# Antibody Fv design against a DUF4242 domain-containing protein

The target is a DUF4242 domain-containing protein from Gammaproteobacteria incertae sedis.

Target sequence: MYVAIRHEISDSNAFWEKASSFVIPPDIKLLYSFPNQDGAKGNCLWEAESVAAVKKFVEGNLGQFSINEYYEVNPNNSIGIQ

Starting Fv, numbered sequentially along each chain: VH: QVQLVQSGAEVKKPGASVKVSCKASGYLSKYSSIHWVRQAPGQGLEYMGWIFLYTGSTNYAQKFQGRVTMTRDTSISTVYMEVRRLRSDDTAVYYCATLNQYDFVWGQGTLVTVSS VL: DIVMTQSPSSLSASVGDRVTITCRASQNIDDELHWYQHEPGKAPKLLIYAASHLEGGVTSRFSGSGSGTDFTLTISTLQPEDFATYYCLQVYELPWTFGGGTKVDIK

All structures and binding effects here are model predictions, and experiments might show something different.

## Trial 1

Our model estimates that VH L99→A, VH Y102→F and VL H53→Y together greatly diminish binding. In the parent, here the starting Fv, VH L99 in CDR-H3 rests against target S21, VH Y102 grazes target V23 and I24, and VL H53 in CDR-L2 lies against target P26. The variant has no reliable pose. Alanine may leave a gap beside target S21, but any of the edits could be responsible.

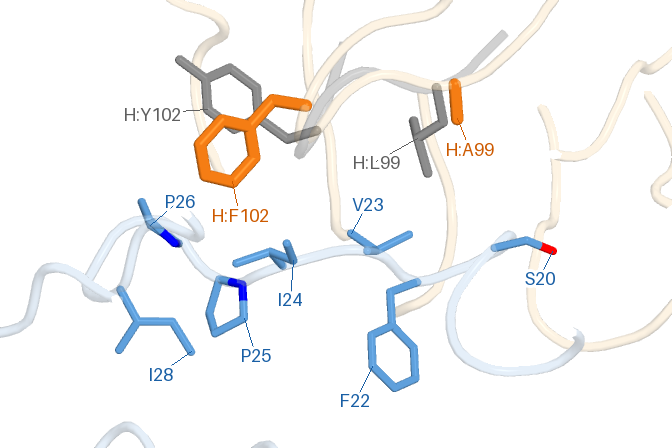
VH Y102→F and VH L99→A near target S20 and F22 to P26, with old side chains in gray, new ones in orange and target residues in blue. Here and below, any dashes link polar atoms that lie close in one sampled model; some don't hold up in repeat predictions, and the text doesn't count them.

## Trial 2

With VH Y31→I, VL A50→G and VL H53→I, predicted binding drops sharply. The parent's VH Y31, in CDR-H1, sits against target W16 and P35, while VL A50 and VL H53 both meet target P26. The model cannot place the variant with confidence. Flat rings pair well with tryptophan and proline, so losing the tyrosine and histidine may cost useful packing, as may losing the alanine methyl.

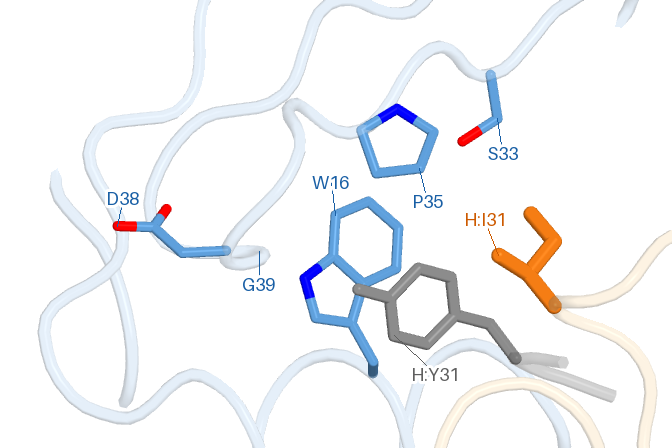
VH Y31→I with target W16, S33, P35, D38 and G39.

## Trial 3

Swapping in VH Y54→M and VH S57→T is expected to leave the Fv a weaker binder. Both lie in CDR-H2. Methionine makes fuller contact with target N13 than tyrosine does, but threonine only brushes target E17, where serine forms a hydrogen bond. Threonine keeps a hydroxyl, so its added methyl may hinder the bonding geometry, a loss the new packing apparently does not repay.

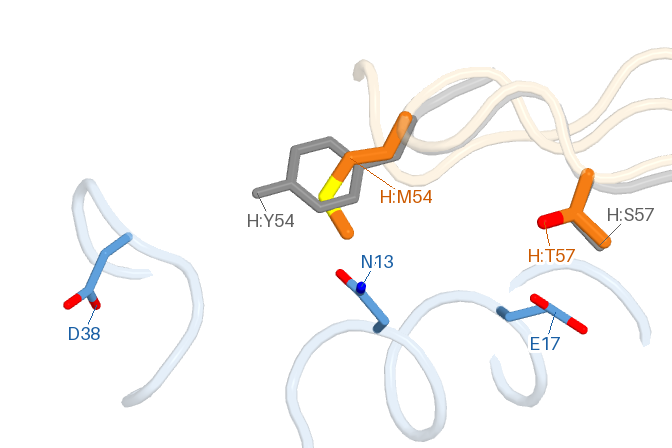
VH Y54→M and VH S57→T with target N13, E17 and D38.

## Trial 4

The Fv bearing VH S32→A, VH L99→I and VL V91→Y outperforms the parent in the prediction. VH I99 keeps leucine's contact with target S21 and also reaches target F22 and V23, a hydrophobic stretch of loop. VL Y91 in CDR-L3 meets target V23 as valine does, but with a larger side chain, and VH A32, like the serine, only skims target S20. Better coverage of the loop is a plausible cause, though no edit is isolated. This design becomes the parent.

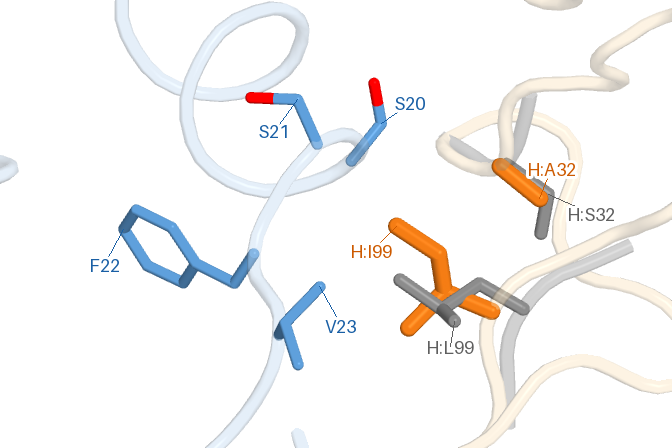
VH L99→I and VH S32→A with target S20, S21, F22 and V23.

## Trial 5

The model estimates that VH Y31→V, VL A50→V and VL Y91→L weaken binding severely. These edits put branched aliphatic side chains where the parent touches target W16 and P35, target P26 and target V23, respectively. No dependable pose emerges. Hydrophobicity alone seems insufficient: the replacements for the tyrosines lack a flat face, and valine may crowd the space alanine occupies.

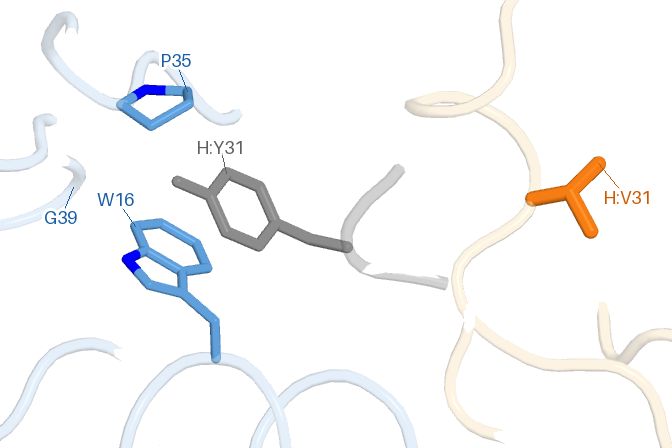
VH Y31→V, with the variant laid onto the earlier design's pose, near target W16, P35 and G39.

## Trial 6

Given VH N100→E, VL L94→D and VL W96→F, computed binding rises. In CDR-L3, the parent's VL W96 only grazes target S21 and V23, whereas the smaller phenylalanine settles against V23, suggesting a better fit. VH 100 and VL 94 make no lasting target contact before or after, so contacts do not explain any effect of the new acids. Although VH I99 loses its contact with target F22, this design becomes the parent.

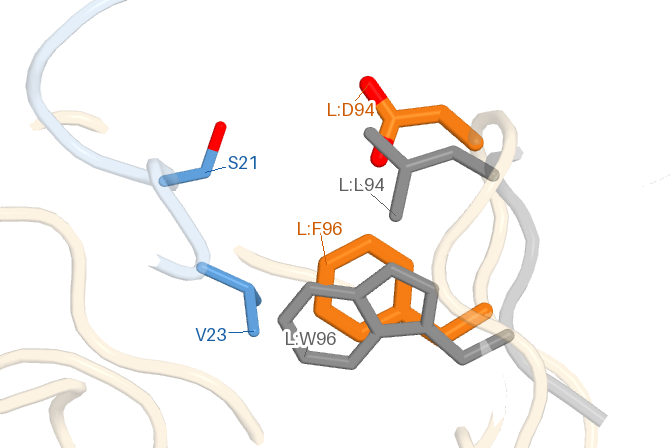
VL W96→F and VL L94→D with target S21 and V23.

## Trial 7

Introducing VH H35→N, VL H34→L and VL F96→L is predicted to make the Fv a much weaker binder. In the parent, VH H35 lightly touches target S21, VL H34 lightly touches target V23, and VL F96 presses against that same valine. None of the replacements keeps a steady contact. Removing these rings probably loosens the surface that cradles the target loop.

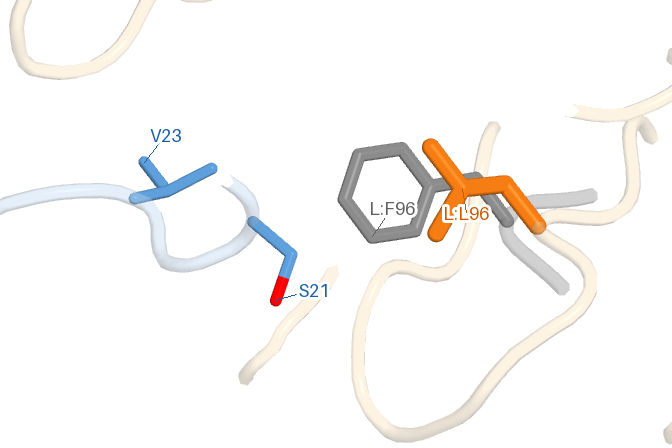
VL F96→L with target S21 and V23.

## Trial 8

The Fv carrying VH Y31→F, VL H53→Y and VL Y91→F falls far short of the parent in modelled binding. Each new ring keeps its predecessor's partners: target W16 and P35, target P26, and target V23, respectively. The contacts therefore do not explain the drop. The lost tyrosine hydroxyls or the larger ring at VL 53 may matter, but these cannot be separated.

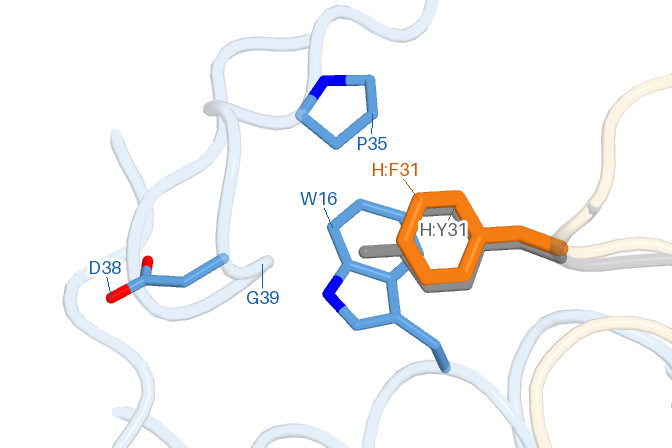
VH Y31→F with target W16, P35, D38 and G39.

## Trial 9

By the model's estimate, VH Y31→L with VL A50→I greatly reduces binding. VH L31 still meets target W16 and P35, but VL I50 contacts target P25 in place of P26. VL H53 also loses target P26, VH T55 loses target N13, and VH Q101 moves its hydrogen bond from the backbone of target L30 to that of I24.

New hydrogen bonds join the backbones of VH S33 and target S20, and link VH H35 to target S21. The pattern suggests that the target shifts into a less favorable seat despite these gains.

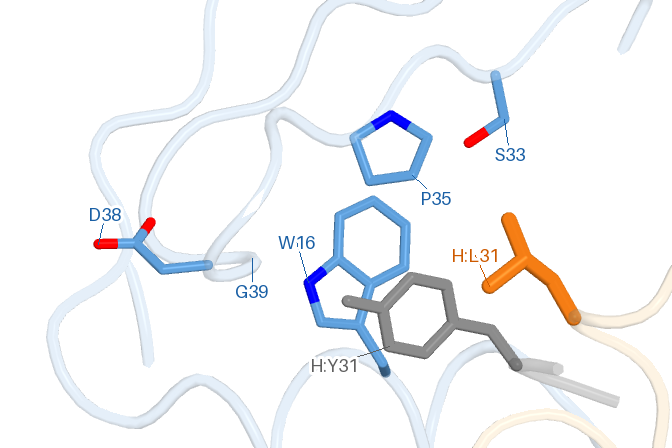
VH Y31→L with target W16, S33, P35, D38 and G39.

## Trial 10

With VH F52→T, VH S57→R and VL H53→W, expected binding falls steeply. The parent's VH F52 spans target W16, E17 and S20 on a helix, VH S57 hydrogen-bonds to target E17, and VL H53 meets target P26. The variant's placement is uncertain. Threonine probably covers too little of the helix, and although arginine could in principle pair with the glutamate, it does not rescue this combination.

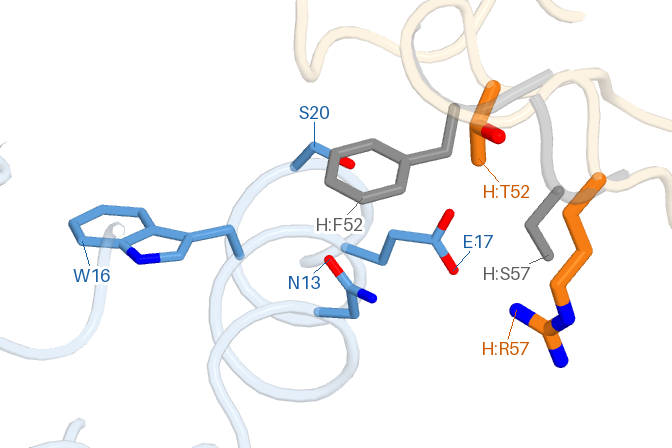
VH F52→T and VH S57→R with target N13, W16, E17 and S20.

## Trial 11

Swapping in VH I99→L, VH E100→R and VL Y91→V should, by prediction, leave the Fv a weaker binder. VH L99 touches target V23 as well as S21, VL V91 still meets target V23, and VH Q101 gains packing against target L30. VH 100 has no stable contact with either charge. These contacts do not account for the decline, but undoing the VH 99 and VL 91 edits of trial 4 is consistent with at least one of them helping. The charge reversal could also contribute.

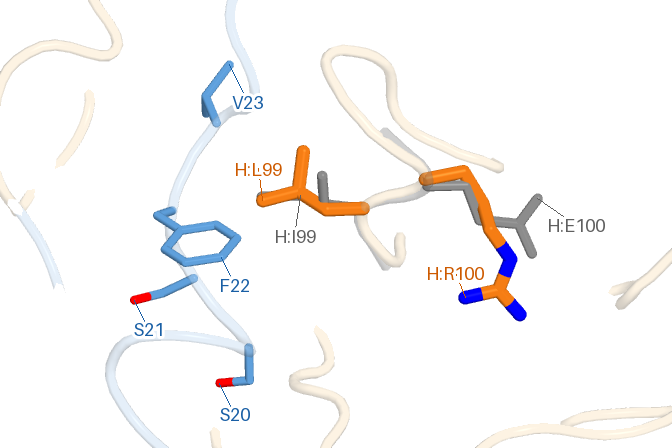
VH I99→L and VH E100→R with target S20, S21, F22 and V23.

## Trial 12

The Fv bearing VH Y31→R, VH W50→F and VH F52→S is computed to underperform the parent by a wide margin. VH R31 keeps target W16 and P35 and adds a hydrogen bond to target S33, and VH F50 keeps target E17. VH S52, however, only skims target S20, giving up phenylalanine's broad contact with the helix.

The hydrogen bonds from VH S57 to target E17 and from VH Q101 to the target L30 backbone disappear, as does the contact of VH T55 with target N13. VH Y54 now meets target W16, VH Q101 meets target I24, and VH S33 bonds to the target S20 backbone, but these gains seem unable to make up the losses.

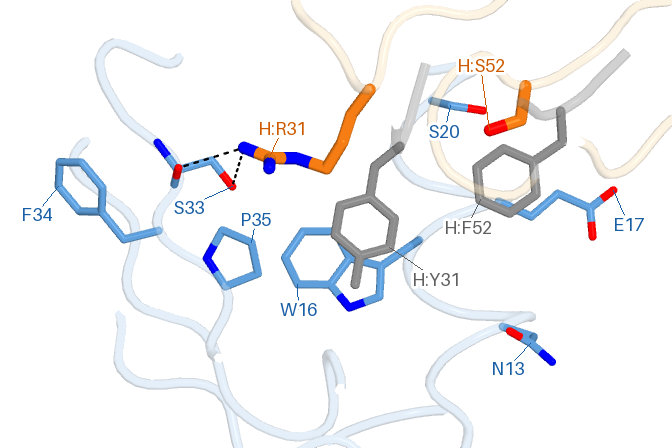
VH Y31→R and VH F52→S with target N13, W16, E17, S20, S33 and P35.

## Trial 13

Our model estimates that VH S57→G, VL Y91→R and VL F96→L sharply diminish binding. Glycine removes the hydroxyl that bonds to target E17, and the VL edits remove the aromatic rings lying against target V23. The model finds no convincing arrangement for the complex. A charged arginine is probably a poor neighbor for valine, though the other edits may do as much harm.

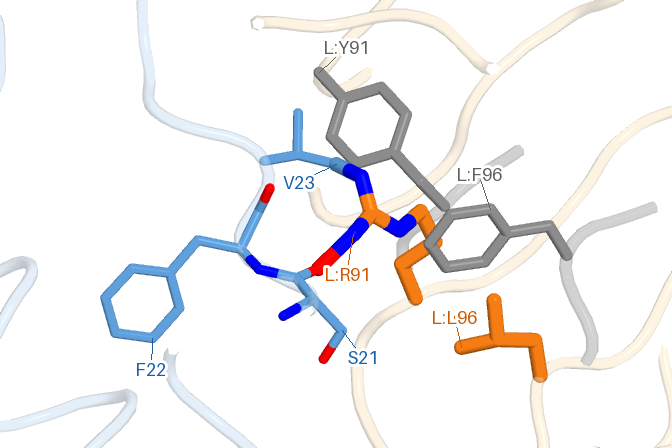
VL Y91→R and VL F96→L with target S21, F22 and V23.

## Trial 14

Given VH F52→Y and VL H53→L, modelled binding drops a long way. VH Y52 retains target W16, E17 and S20, and VL L53 retains target P26. Their neighbors lose contact, however: VH T55 with target N13, and VL A50 with target P26. The added hydroxyl or the branched leucine may nudge the target out of position, though the contacts only partly explain so large a drop.

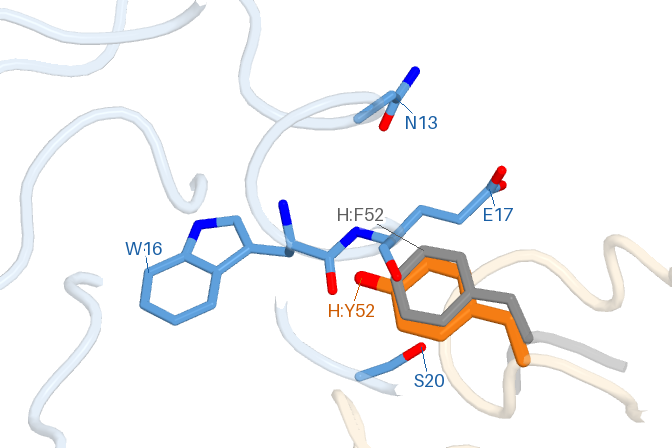
VH F52→Y with target N13, W16, E17 and S20.

## Trial 15

Swapping in VH T55→S and VL Y49→N is predicted to leave the Fv a stronger binder. In CDR-H2, threonine's packing against target N13 gives way to serine's light touch on N13 and E17. At framework position VL 49, asparagine only brushes target P26, which tyrosine lies against. Both contacts become lighter, so they do not directly explain the gain, although smaller side chains may let the rest of the interface settle. This design becomes the parent.

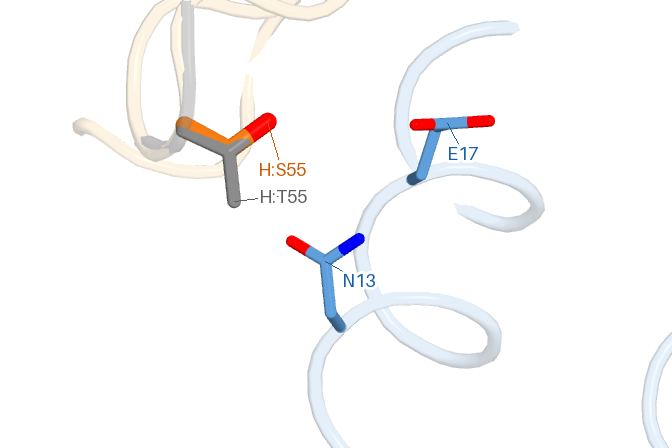
VH T55→S with target N13 and E17.

## Trial 16

The Fv with VH Q101→H and VL Y91→M performs far below the parent in the prediction. The parent's VH Q101 forms a backbone-to-backbone hydrogen bond with target I24 and also bonds to the backbone of L30, in a target strand. VL Y91 rests on target V23. The variant yields no trustworthy pose. Histidine may lack the reach and flexibility of glutamine's amide, and methionine lacks tyrosine's flat face.

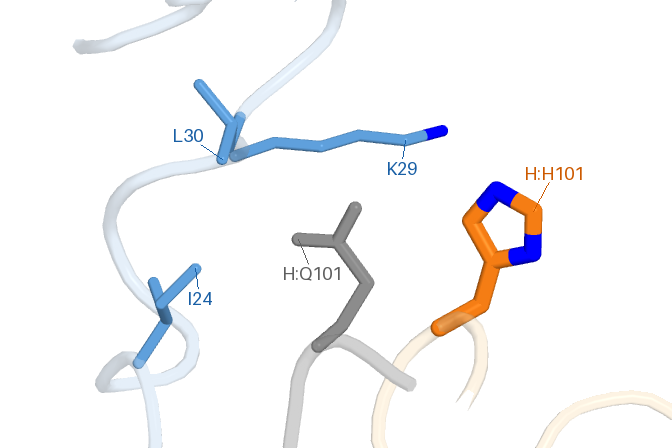
VH Q101→H with target I24, K29 and L30.

## Trial 17

The model estimates that VH Y31→E, VH S33→T and VH H35→Y, all in CDR-H1, greatly weaken binding. In the parent, VH Y31 covers target W16 and P35, VH S33 sits against target S20 and hydrogen-bonds to it, and VH H35 grazes target S21. The variant cannot be placed reliably. Glutamate puts a charge against nonpolar rings, and the other replacements add bulk that may crowd the helix.

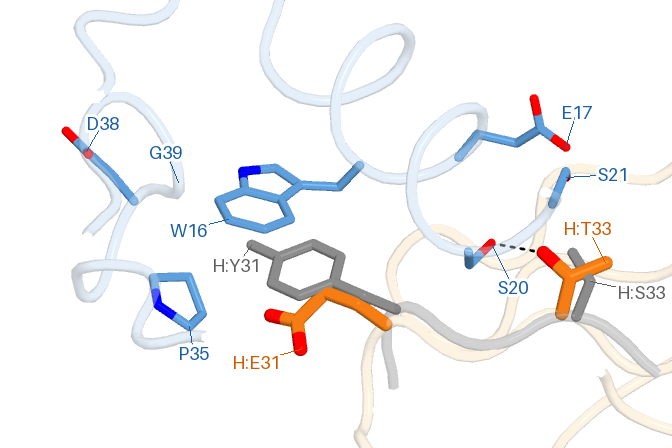
VH Y31→E and VH S33→T with target W16, E17, S20, S21, P35, D38 and G39.

## Final design

The best design comes from trial 15. It carries VH S32→A, T55→S, L99→I and N100→E, with VL Y49→N, V91→Y, L94→D and W96→F. Its predicted binding is far better than that of the starting Fv, and its interface is modelled with confidence.

Final sequence: VH: QVQLVQSGAEVKKPGASVKVSCKASGYLSKYASIHWVRQAPGQGLEYMGWIFLYSGSTNYAQKFQGRVTMTRDTSISTVYMEVRRLRSDDTAVYYCATIEQYDFVWGQGTLVTVSS VL: DIVMTQSPSSLSASVGDRVTITCRASQNIDDELHWYQHEPGKAPKLLINAASHLEGGVTSRFSGSGSGTDFTLTISTLQPEDFATYYCLQYYEDPFTFGGGTKVDIK

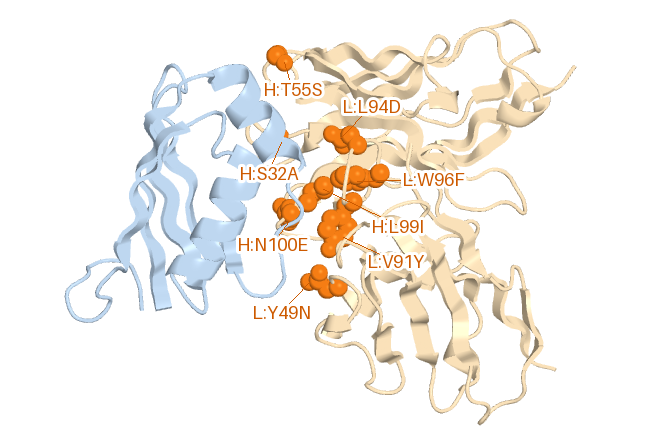
The whole final complex, with the target in pale blue, the Fv in pale orange and side chains that differ from the start as orange spheres.

## What this target wants from a binder

Every trial combines edits, so these preferences are inferences. Around the target helix, the predictions favor aromatic cover: VH Y31 on target W16 and P35, VH F52 across target W16, E17 and S20, and VH W50 on target E17. They also favor small hydroxyl side chains, with VH S33 bonding to target S20 and VH S57 to target E17.

Along the following loop, they favor a branched hydrophobe, VH I99, at target S21, and the rings of VL Y91 and VL F96 at target V23. The flexible, polar VH Q101 links to the backbone of target I24 and L30. Small VL A50 and aromatic VL H53 suit target P26, while the edge positions VH 55 and VL 49 accept smaller polar residues.

The predictions argue against replacing VH Y31, VH F52 or VL H53, even with another aromatic, and against adding bulk at VL A50, stripping the rings around target V23, or disturbing the hydrogen bonds of VH S57 and VH Q101.